A phenylalanine at the end of a helix lies at the heart of this binding site on a Bacteroidales thioredoxin, where it forms a hydrophobic patch with a methionine from a nearby strand. The binder is a 119-residue nanobody. None of the designs has been made or tested; all structures and binding effects are computed.

Target: MPVIHLSEKEFSEKVVNIETISSQWKYKGDKPALIDFFATWCGPCKALSPILEELAEEYKDRIYIYKIDVDKEEKLSEIFGIRTVPTLLFSPLKGDPYMTSGVIPKHELKKKIEEILLK

Starting nanobody: QLQLVETGGGLVKPGGSLRLSCVVSGFIRPLFALAWVRQAPGKELEWVSSIDPSSGSTYYEDSVKGRFTISTDNAKNTLYLQMSSLKPEDTAVYYCARINKFFGEVTYWGQGTQVTVSS

This is the structural model for those sequences.
């Protein structure tokens, strides 16, 4: 599966309903998700992008990889408190999400995918 | 809609008590903690206390330990600060704040409520 860009509407359909998110994370997908909050002007985001494309291929049957443009999706940025880019949100099938910020090496990102999304 | 609304401030004599409340809407409990932060006249912002509503873990600045108690009522989406043994140096505007618990940064501020401790 390729890396998929999400609008606010698509986020609510595929990840969690933002109208009901306040009390509990009720993830809607059938596979865990990695979500990249990025901006087109962001150099570190550009460095992360090819890594995400590689991981999307490596994990194509086990996770979804989504991207959200923080300038286009301002409501999502405010809801999730996105102050820096890139910010990664890990949404397992069950349980609470996790966040990191900044670019990390591919092998560390794979560790987090295995520990948070696939365990 | 994300909102943080503080109430309960007022004028109190030294040794007295007040309970501050902060009604929180649009809050994502798995991603955020809540805090009280104060600003005395002419001073910088000072973190007072934090609570992780998911785990119930609490933290206090040393000068308020044993006198202040932070708590939440998750059914009412309300954060509390019970203040006792108040001192003139506790005089400040008290703000409710949403903190990203992965990065430790304030992502949203309330309007503040004034507490004045004076003989």
């Amino acid at each position: 599966m390729p890396v998929i860009h999400l609008s606010e509407k698509e986020f609510s359909e595929k990840v969690v309903n933002i109208e009901t998110i306040s009390s509990q994370w009720k993830y809607k997908g059938d596979k865990p998700a990695l979500i990249d909050f990025f901006a087109t002007w962001c150099g570190p985001c550009k460095a992360l992008s090819p890594i995400l494309e590689e991981l999307a291929e490596e994990y194509k049957d086990r996770i979804y990889i989504y991207k959200i443009d923080v300038d286009k999706e301002e409501k999502l940025s405010e809801i999730f408190g996105i102050r820096t880019v890139p910010t990664l949100l890990f949404s397992p099938l069950k349980g609470d999400p996790y966040m990191t910020s900044g670019v990390i090496p591919k092998h560390e990102l794979k560790k987090k995918i295995e520990e948070i999304l696939l365990k | 809609q994300l909102q943080l609304v503080e109430t309960g401030g007022g004028l109190v004599k030294p040794g007295g008590s007040l309970r501050l409340s902060c009604v929180v809407s649009g809050f994502i409990r798995p991603l955020f903690a809540l805090a009280w932060v104060r600003q005395a006249p002419g001073k910088e912002l000072e973190w007072v206390s934090s609570i992780d509503p998911s785990s119930g873990s609490t933290y206090y600045e040393d000068s308020v330990k044993g006198r202040f108690t932070i708590s939440t009522d998750n059914a009412k989406n309300t954060l509390y600060l019970q203040m006792s043994s108040l001192k003139p140096e506790d005089t400040a505007v008290y703000y409710c704040a949403r903190i990203n618990k992965f990065f430790g940064e304030v992502t949203y501020w309330g309007q503040g409520t004034q507490v004045t401790v004076s003989s």

Numbering is sequential along each chain, with no antibody scheme, and residues belong to the binder unless assigned to the target. In the starting CDR1, I28, L31 and F32 gather around target F80, while P30 rests on target D96 and P97. In CDR3, F102 and F103 cover the target strand from Y98 to S101, R98 hydrogen-bonds to the backbone of target E78 and I79, and E105, V106 and T107 meet the target loop bearing G81 and R83. This design is the initial lead.

Carrying F102->W + T107->V, the binder forms a predicted interaction far weaker than that of the current lead. F102 lies against target Y98 and M99, and T107 against target G81, but the variant cannot be placed reliably. The larger indole may fit the strand poorly, or the loop may prefer threonine's hydroxyl to a methyl group.

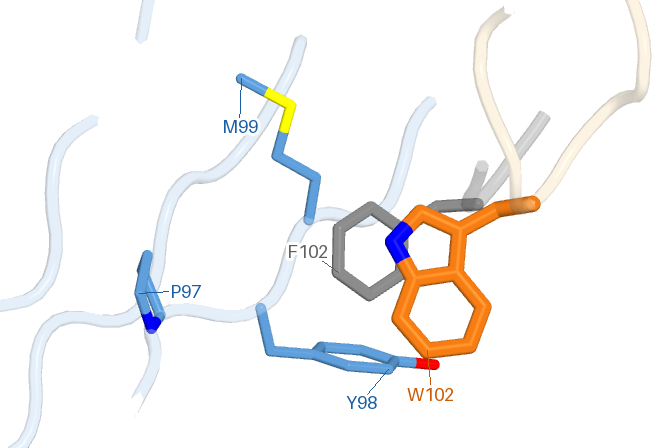
F102->W overlaid on the lead's pose near target P97, Y98 and M99, with the old side chain gray, the new one orange and target residues blue. The close-ups each come from a single predicted structure, whose polar contacts are dashed; the discussion ignores those that don't recur across predictions.

For the I28->V + P30->V variant, the computed verdict is inconsequential, and the lead stands. The shorter V28 keeps target I21 and I79 but loses target F80, while V30 adds target W25 to proline's contacts. Elsewhere, L2 reaches target E78, F32 reaches target G81 and R29 bonds to the target S22 backbone, although F103 leaves target T87. Gains and losses may cancel.

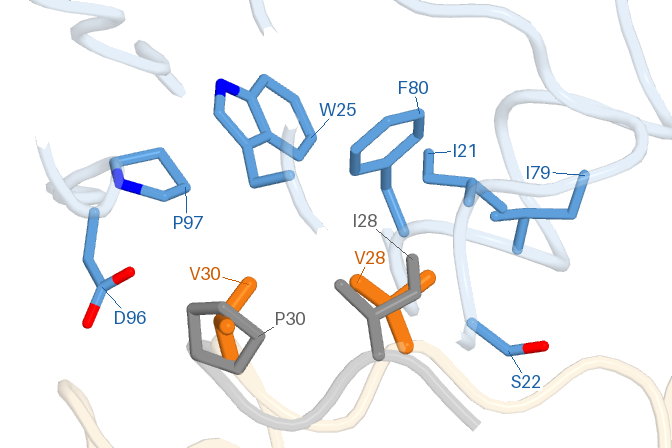
I28->V + P30->V among target I21, W25, I79, F80, D96 and P97.

Computed for E105->L + Y108->L: essentially unaltered binding, so neither swap is kept. E105 lies along target R83 and Y108 grazes target E78, whereas neither leucine holds a steady contact. The original side chains may contribute little, or their loss may be offset by new packing of L2 on target E78 and I79 and of F32 on target G81.

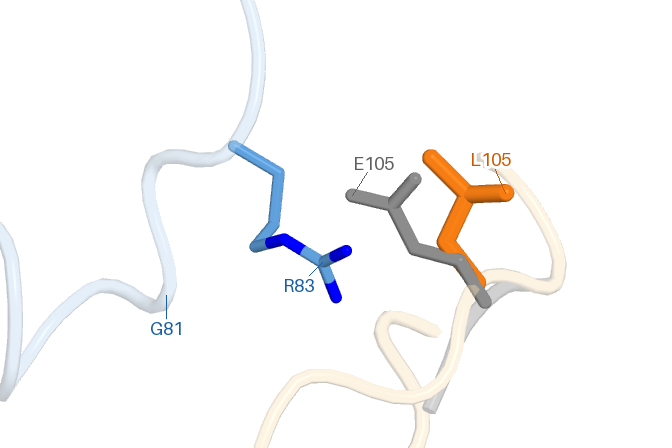
E105->L beside target G81 and R83.

Per the model, P30->Y + T107->E probably impairs recognition of the target severely. No dependable binding geometry emerges. Tyrosine is much bulkier than the proline that fits against target D96 and P97, and glutamate brings length and charge to the contact with target G81; either could be responsible.

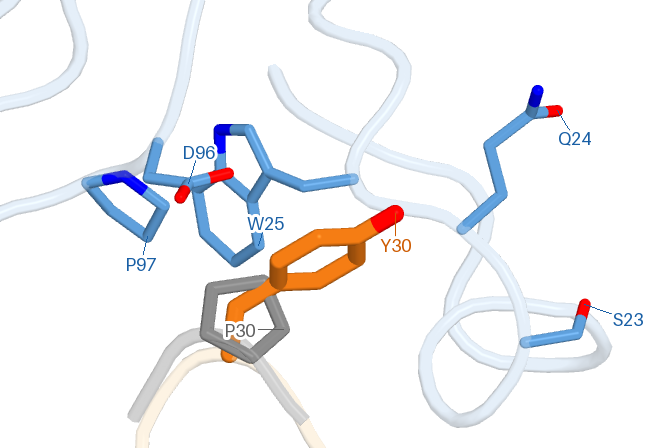
P30->Y near target S23, Q24, W25, D96 and P97.

I28->F + P30->W + F103->L appears highly detrimental to predicted binding, and the variant's position is uncertain. Large rings replace the compact residues facing target F80 and P97, which could crowd CDR1. At the same time, CDR3 gives up the ring that spans target T87, M99, T100 and S101.

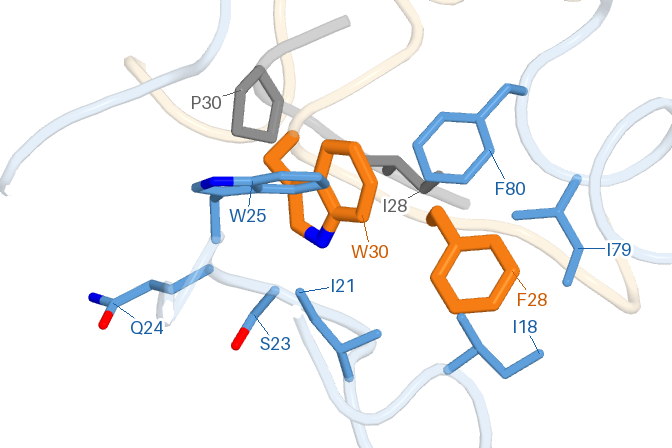
I28->F + P30->W with target I21, W25, I79 and F80.

The F27->V + P30->V + S54->D variant is expected to gain affinity, and it becomes the current lead. F27 only skims the target from I21 to S23, and V27 just brushes target S22. V30 preserves the packing against target D96 and P97, while L2 gains target E78 and F32 gains target G81. S54 has no steady contact, and D54 sits near the like charge of target D96, which would ordinarily be unfavorable. The valines may help CDR1 settle, but the contacts do not single out a cause.

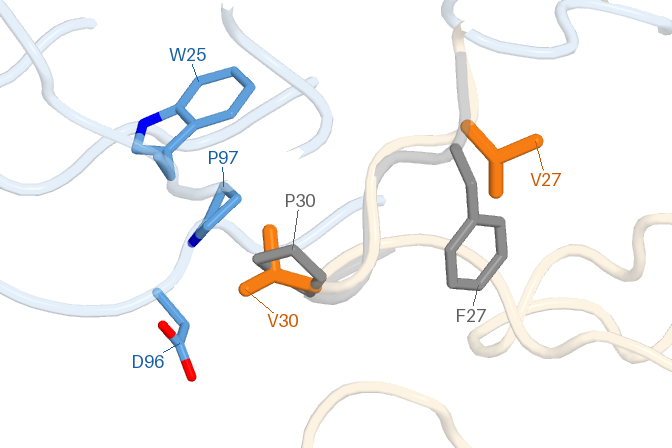
F27->V + P30->V with target W25, D96 and P97.

With L31->F + I99->V + F103->L, the modelled interaction is much weaker than that of the current lead, and no reliable complex forms. L31 nestles among target F80, P97 and M99, where a rigid ring may not fit. I99 makes no steady target contact, though it could support the loop, and the F103 ring is again removed.

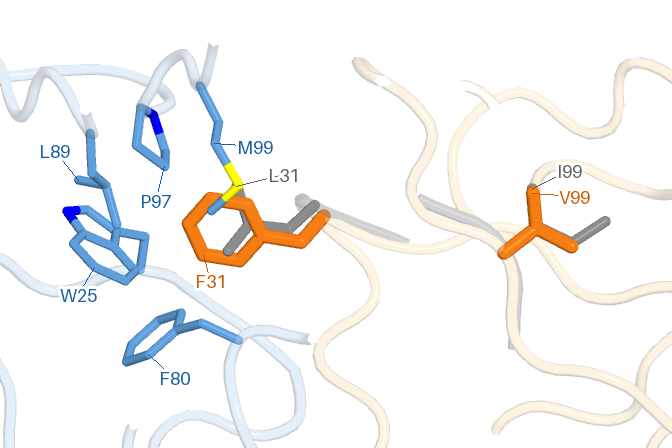
L31->F + I99->V with target W25, F80, L89, P97 and M99.

The model's verdict on V30->Y + E105->D + Y108->R is strongly detrimental. Y30 retains target D96 and P97 and extends to target Q24 and W25, so a wider footprint does not ensure improvement. The shorter D105 scarcely reaches target R83, and R108 only grazes target E78 and R83. Looser packing or charge repulsion at that target arginine may contribute, as may strain from the tyrosine.

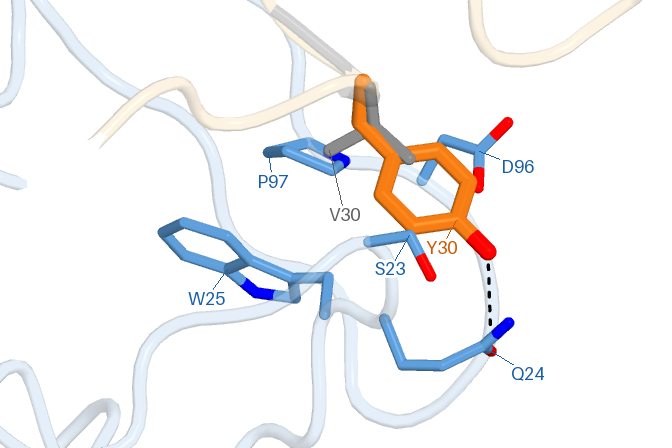
V30->Y beside target Q24, W25, D96 and P97.

The calculation for R29->K + F102->Y + F103->L gives much weaker binding. In the lead, R29 hydrogen-bonds to the target S23 backbone; K29 merely leans on that residue. Y102 keeps target Y98 and M99 and adds a hydrogen bond to the target P97 backbone. L103, however, holds only target T100, and E105 parts from target R83. The lost packing plausibly outweighs the new bond.

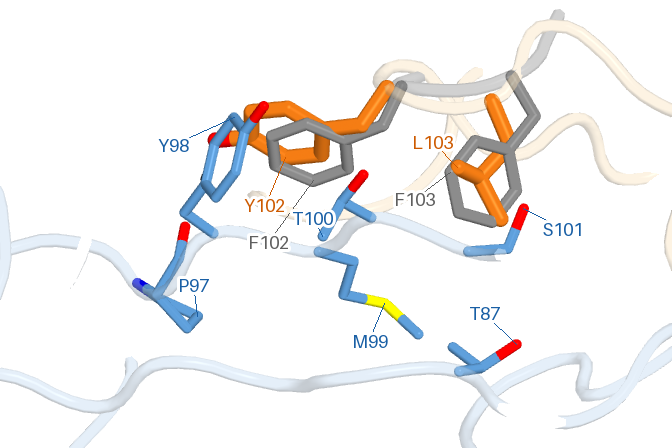
F102->Y + F103->L along target T87 and P97 through S101.

According to the model, R29->Q + V30->I + L31->F probably impairs recognition greatly, leaving the binder without a well-defined placement. Glutamine removes the guanidinium group near target S23, while the other swaps enlarge adjacent residues that both touch target P97. Crowding is a reasonable inference, as in the earlier L31->F variant.

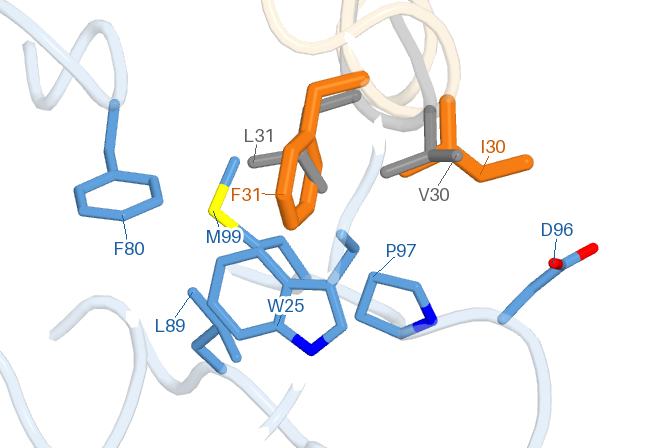
V30->I + L31->F among target W25, F80, D96, P97 and M99.

F102->L + F103->V appears very damaging to modelled binding, with no trustworthy pose. Both replacements remain hydrophobic, yet they offer less surface than the rings covering target Y98 through S101. Because only this pair changes, the result suggests that the strand needs the reach or flat face of at least one phenylalanine.

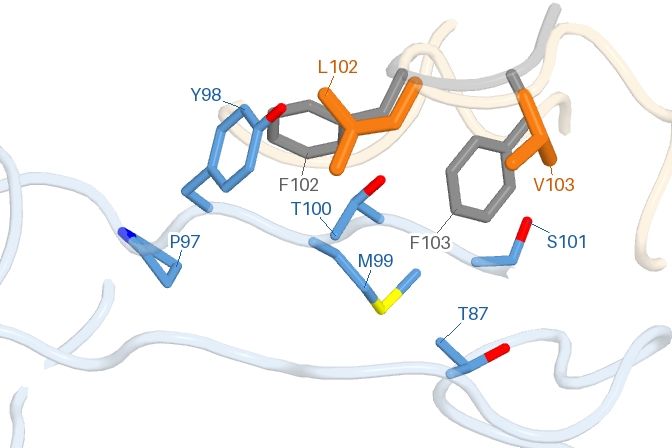
F102->L + F103->V with target T87 and P97 through S101.

The F32->E + F103->W variant is predicted to lose much of its affinity and cannot be positioned with confidence. Glutamate puts a charge where F32 covers target F80 and G81, and burying a carboxylate is costly. Tryptophan may also be too large for the space beside target T87 and M99.

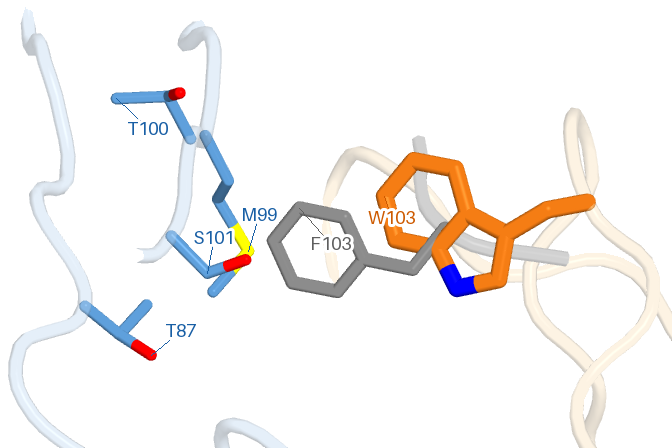
F103->W overlaid on the lead's pose near target T87, M99, T100 and S101.

Carrying R29->K + N100->H, the binder forms a stronger predicted interaction, and this variant becomes the current lead. N100 hardly reaches target M99, whereas H100 packs against target G81 and M99 and hydrogen-bonds to the target F80 backbone. An imidazole offers both a flat face and polar nitrogens, which suits a hydrophobic patch edged by exposed backbone. K29 gives up the bond to target S23 and only brushes target S22; F32 gains target I79, and L31 loses target P97. The contacts point toward histidine as the source of the gain, although neither swap is examined alone.

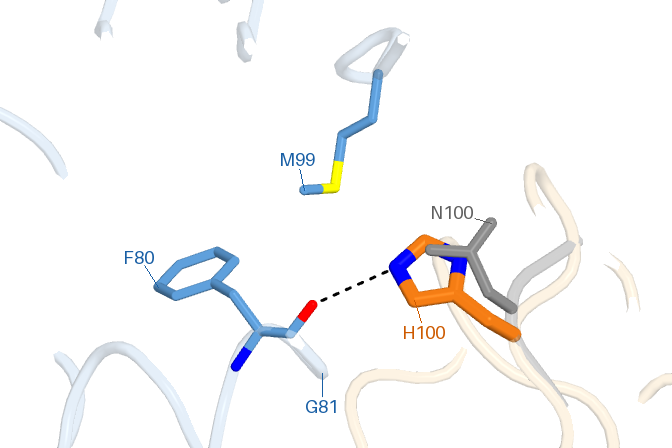
N100->H beside target F80, G81 and M99.

For V30->I + F103->L, the predicted verdict is sharply detrimental. I30 keeps target D96 and P97 and adds target W25. L103 once more touches only target T100, surrendering target T87, M99 and S101. This recurring loss is the likelier explanation, though a cost from isoleucine cannot be excluded.

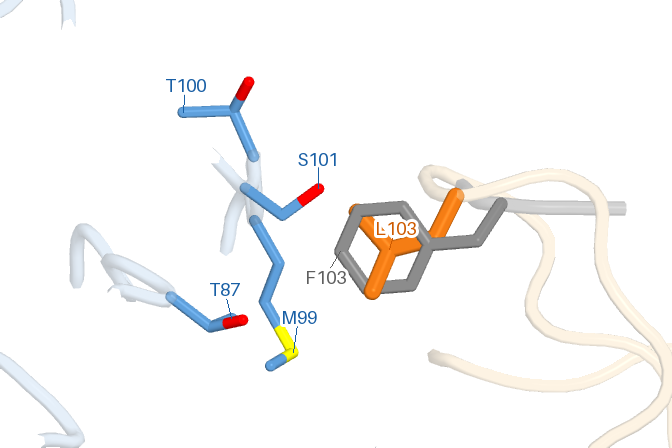
F103->L with target T87, M99, T100 and S101.

Computed for F32->Y + R98->Y + F102->W: far weaker binding, with no settled arrangement on the target. R98 bonds to the backbone of target E78 and I79 at the helix end, an interaction that tyrosine is unlikely to reproduce. The other swaps add a hydroxyl near target F80 and bulk near target Y98 and M99, so the cause remains unresolved.

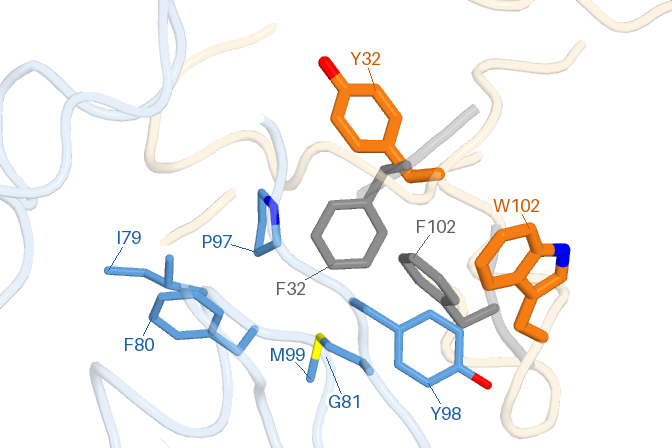
F32->Y + F102->W overlaid on the lead's pose near target I79 through G81 and P97 through M99.

Per the model, G26->Y + F32->L + E105->K probably impairs recognition severely, and the new contacts cannot be assigned. Tyrosine replaces a flexible glycine near target S22, and leucine removes the ring covering target I79, F80 and G81. Lysine may be repelled by target R83, a penalty that the earlier leucine at position 105 would not incur.

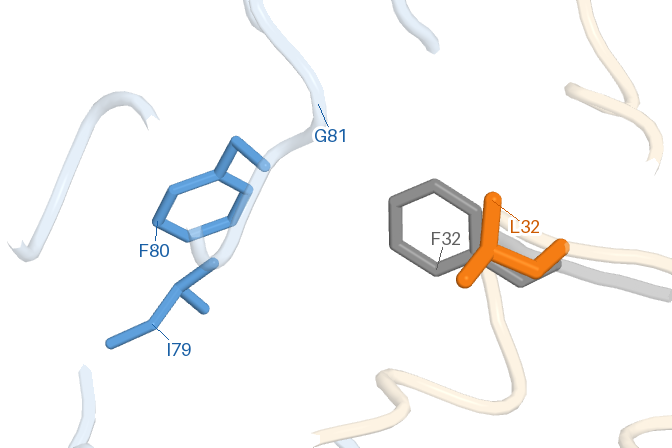
F32->L beside target I79, F80 and G81.

G26->V + F102->Y + Y108->N appears detrimental to computed binding. V26 reaches target I79, and Y102 again bonds to the target P97 backbone but now loses target M99. N108 drops a marginal contact with target E78. L2 gains a backbone bond to target E78 and L31 regains target P97, yet F32 leaves target I79 and H100 leaves target G81. Additions at the rim may not repay looser central packing.

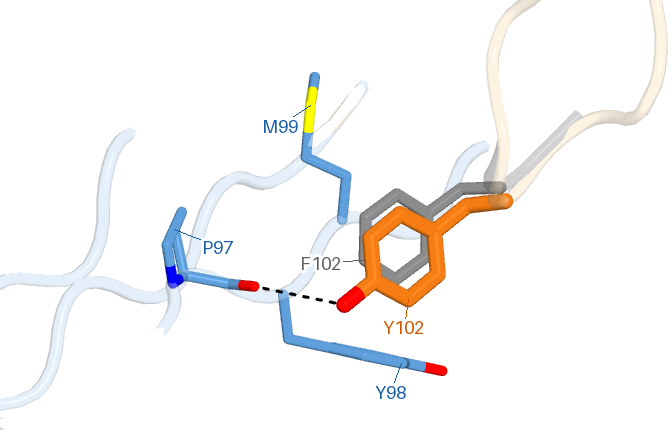
F102->Y with target P97, Y98 and M99.

The best design overall carries F27->V + R29->K + P30->V + S54->D + N100->H. It has a confidently modelled interface and is predicted to bind far better than the starting nanobody.

Final nanobody: QLQLVETGGGLVKPGGSLRLSCVVSGVIKVLFALAWVRQAPGKELEWVSSIDPDSGSTYYEDSVKGRFTISTDNAKNTLYLQMSSLKPEDTAVYYCARIHKFFGEVTYWGQGTQVTVSS

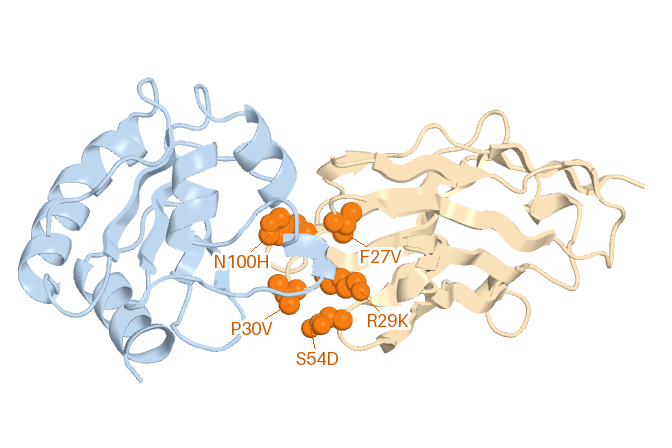
The final complex, with the target pale blue, the binder pale orange and side chains that differ from the start as orange spheres.

The predictions favor a closely fitted hydrophobic cover over target F80 and M99, with aliphatic I28 and L31 and aromatic F32 in CDR1, and phenylalanines at 102 and 103 along the target strand. They also favor side chains that bond to exposed backbone at the target's helix end: arginine at 98 and histidine at 100. Compact valines suit position 30, against target D96 and P97, and position 27, whose backbone bonds to target S22 in the final model. Positions 105 and 108 tolerate leucine together and seem less critical.

The changes to avoid, on these predictions, are replacing either CDR3 phenylalanine, enlarging positions 30 or 31, altering F32 or T107, removing R98, and placing positive charge beside target R83. Each of these cautions is inferred from combined swaps. The most repeated concerns F103, since every variant that makes it smaller or larger is predicted to bind far more weakly.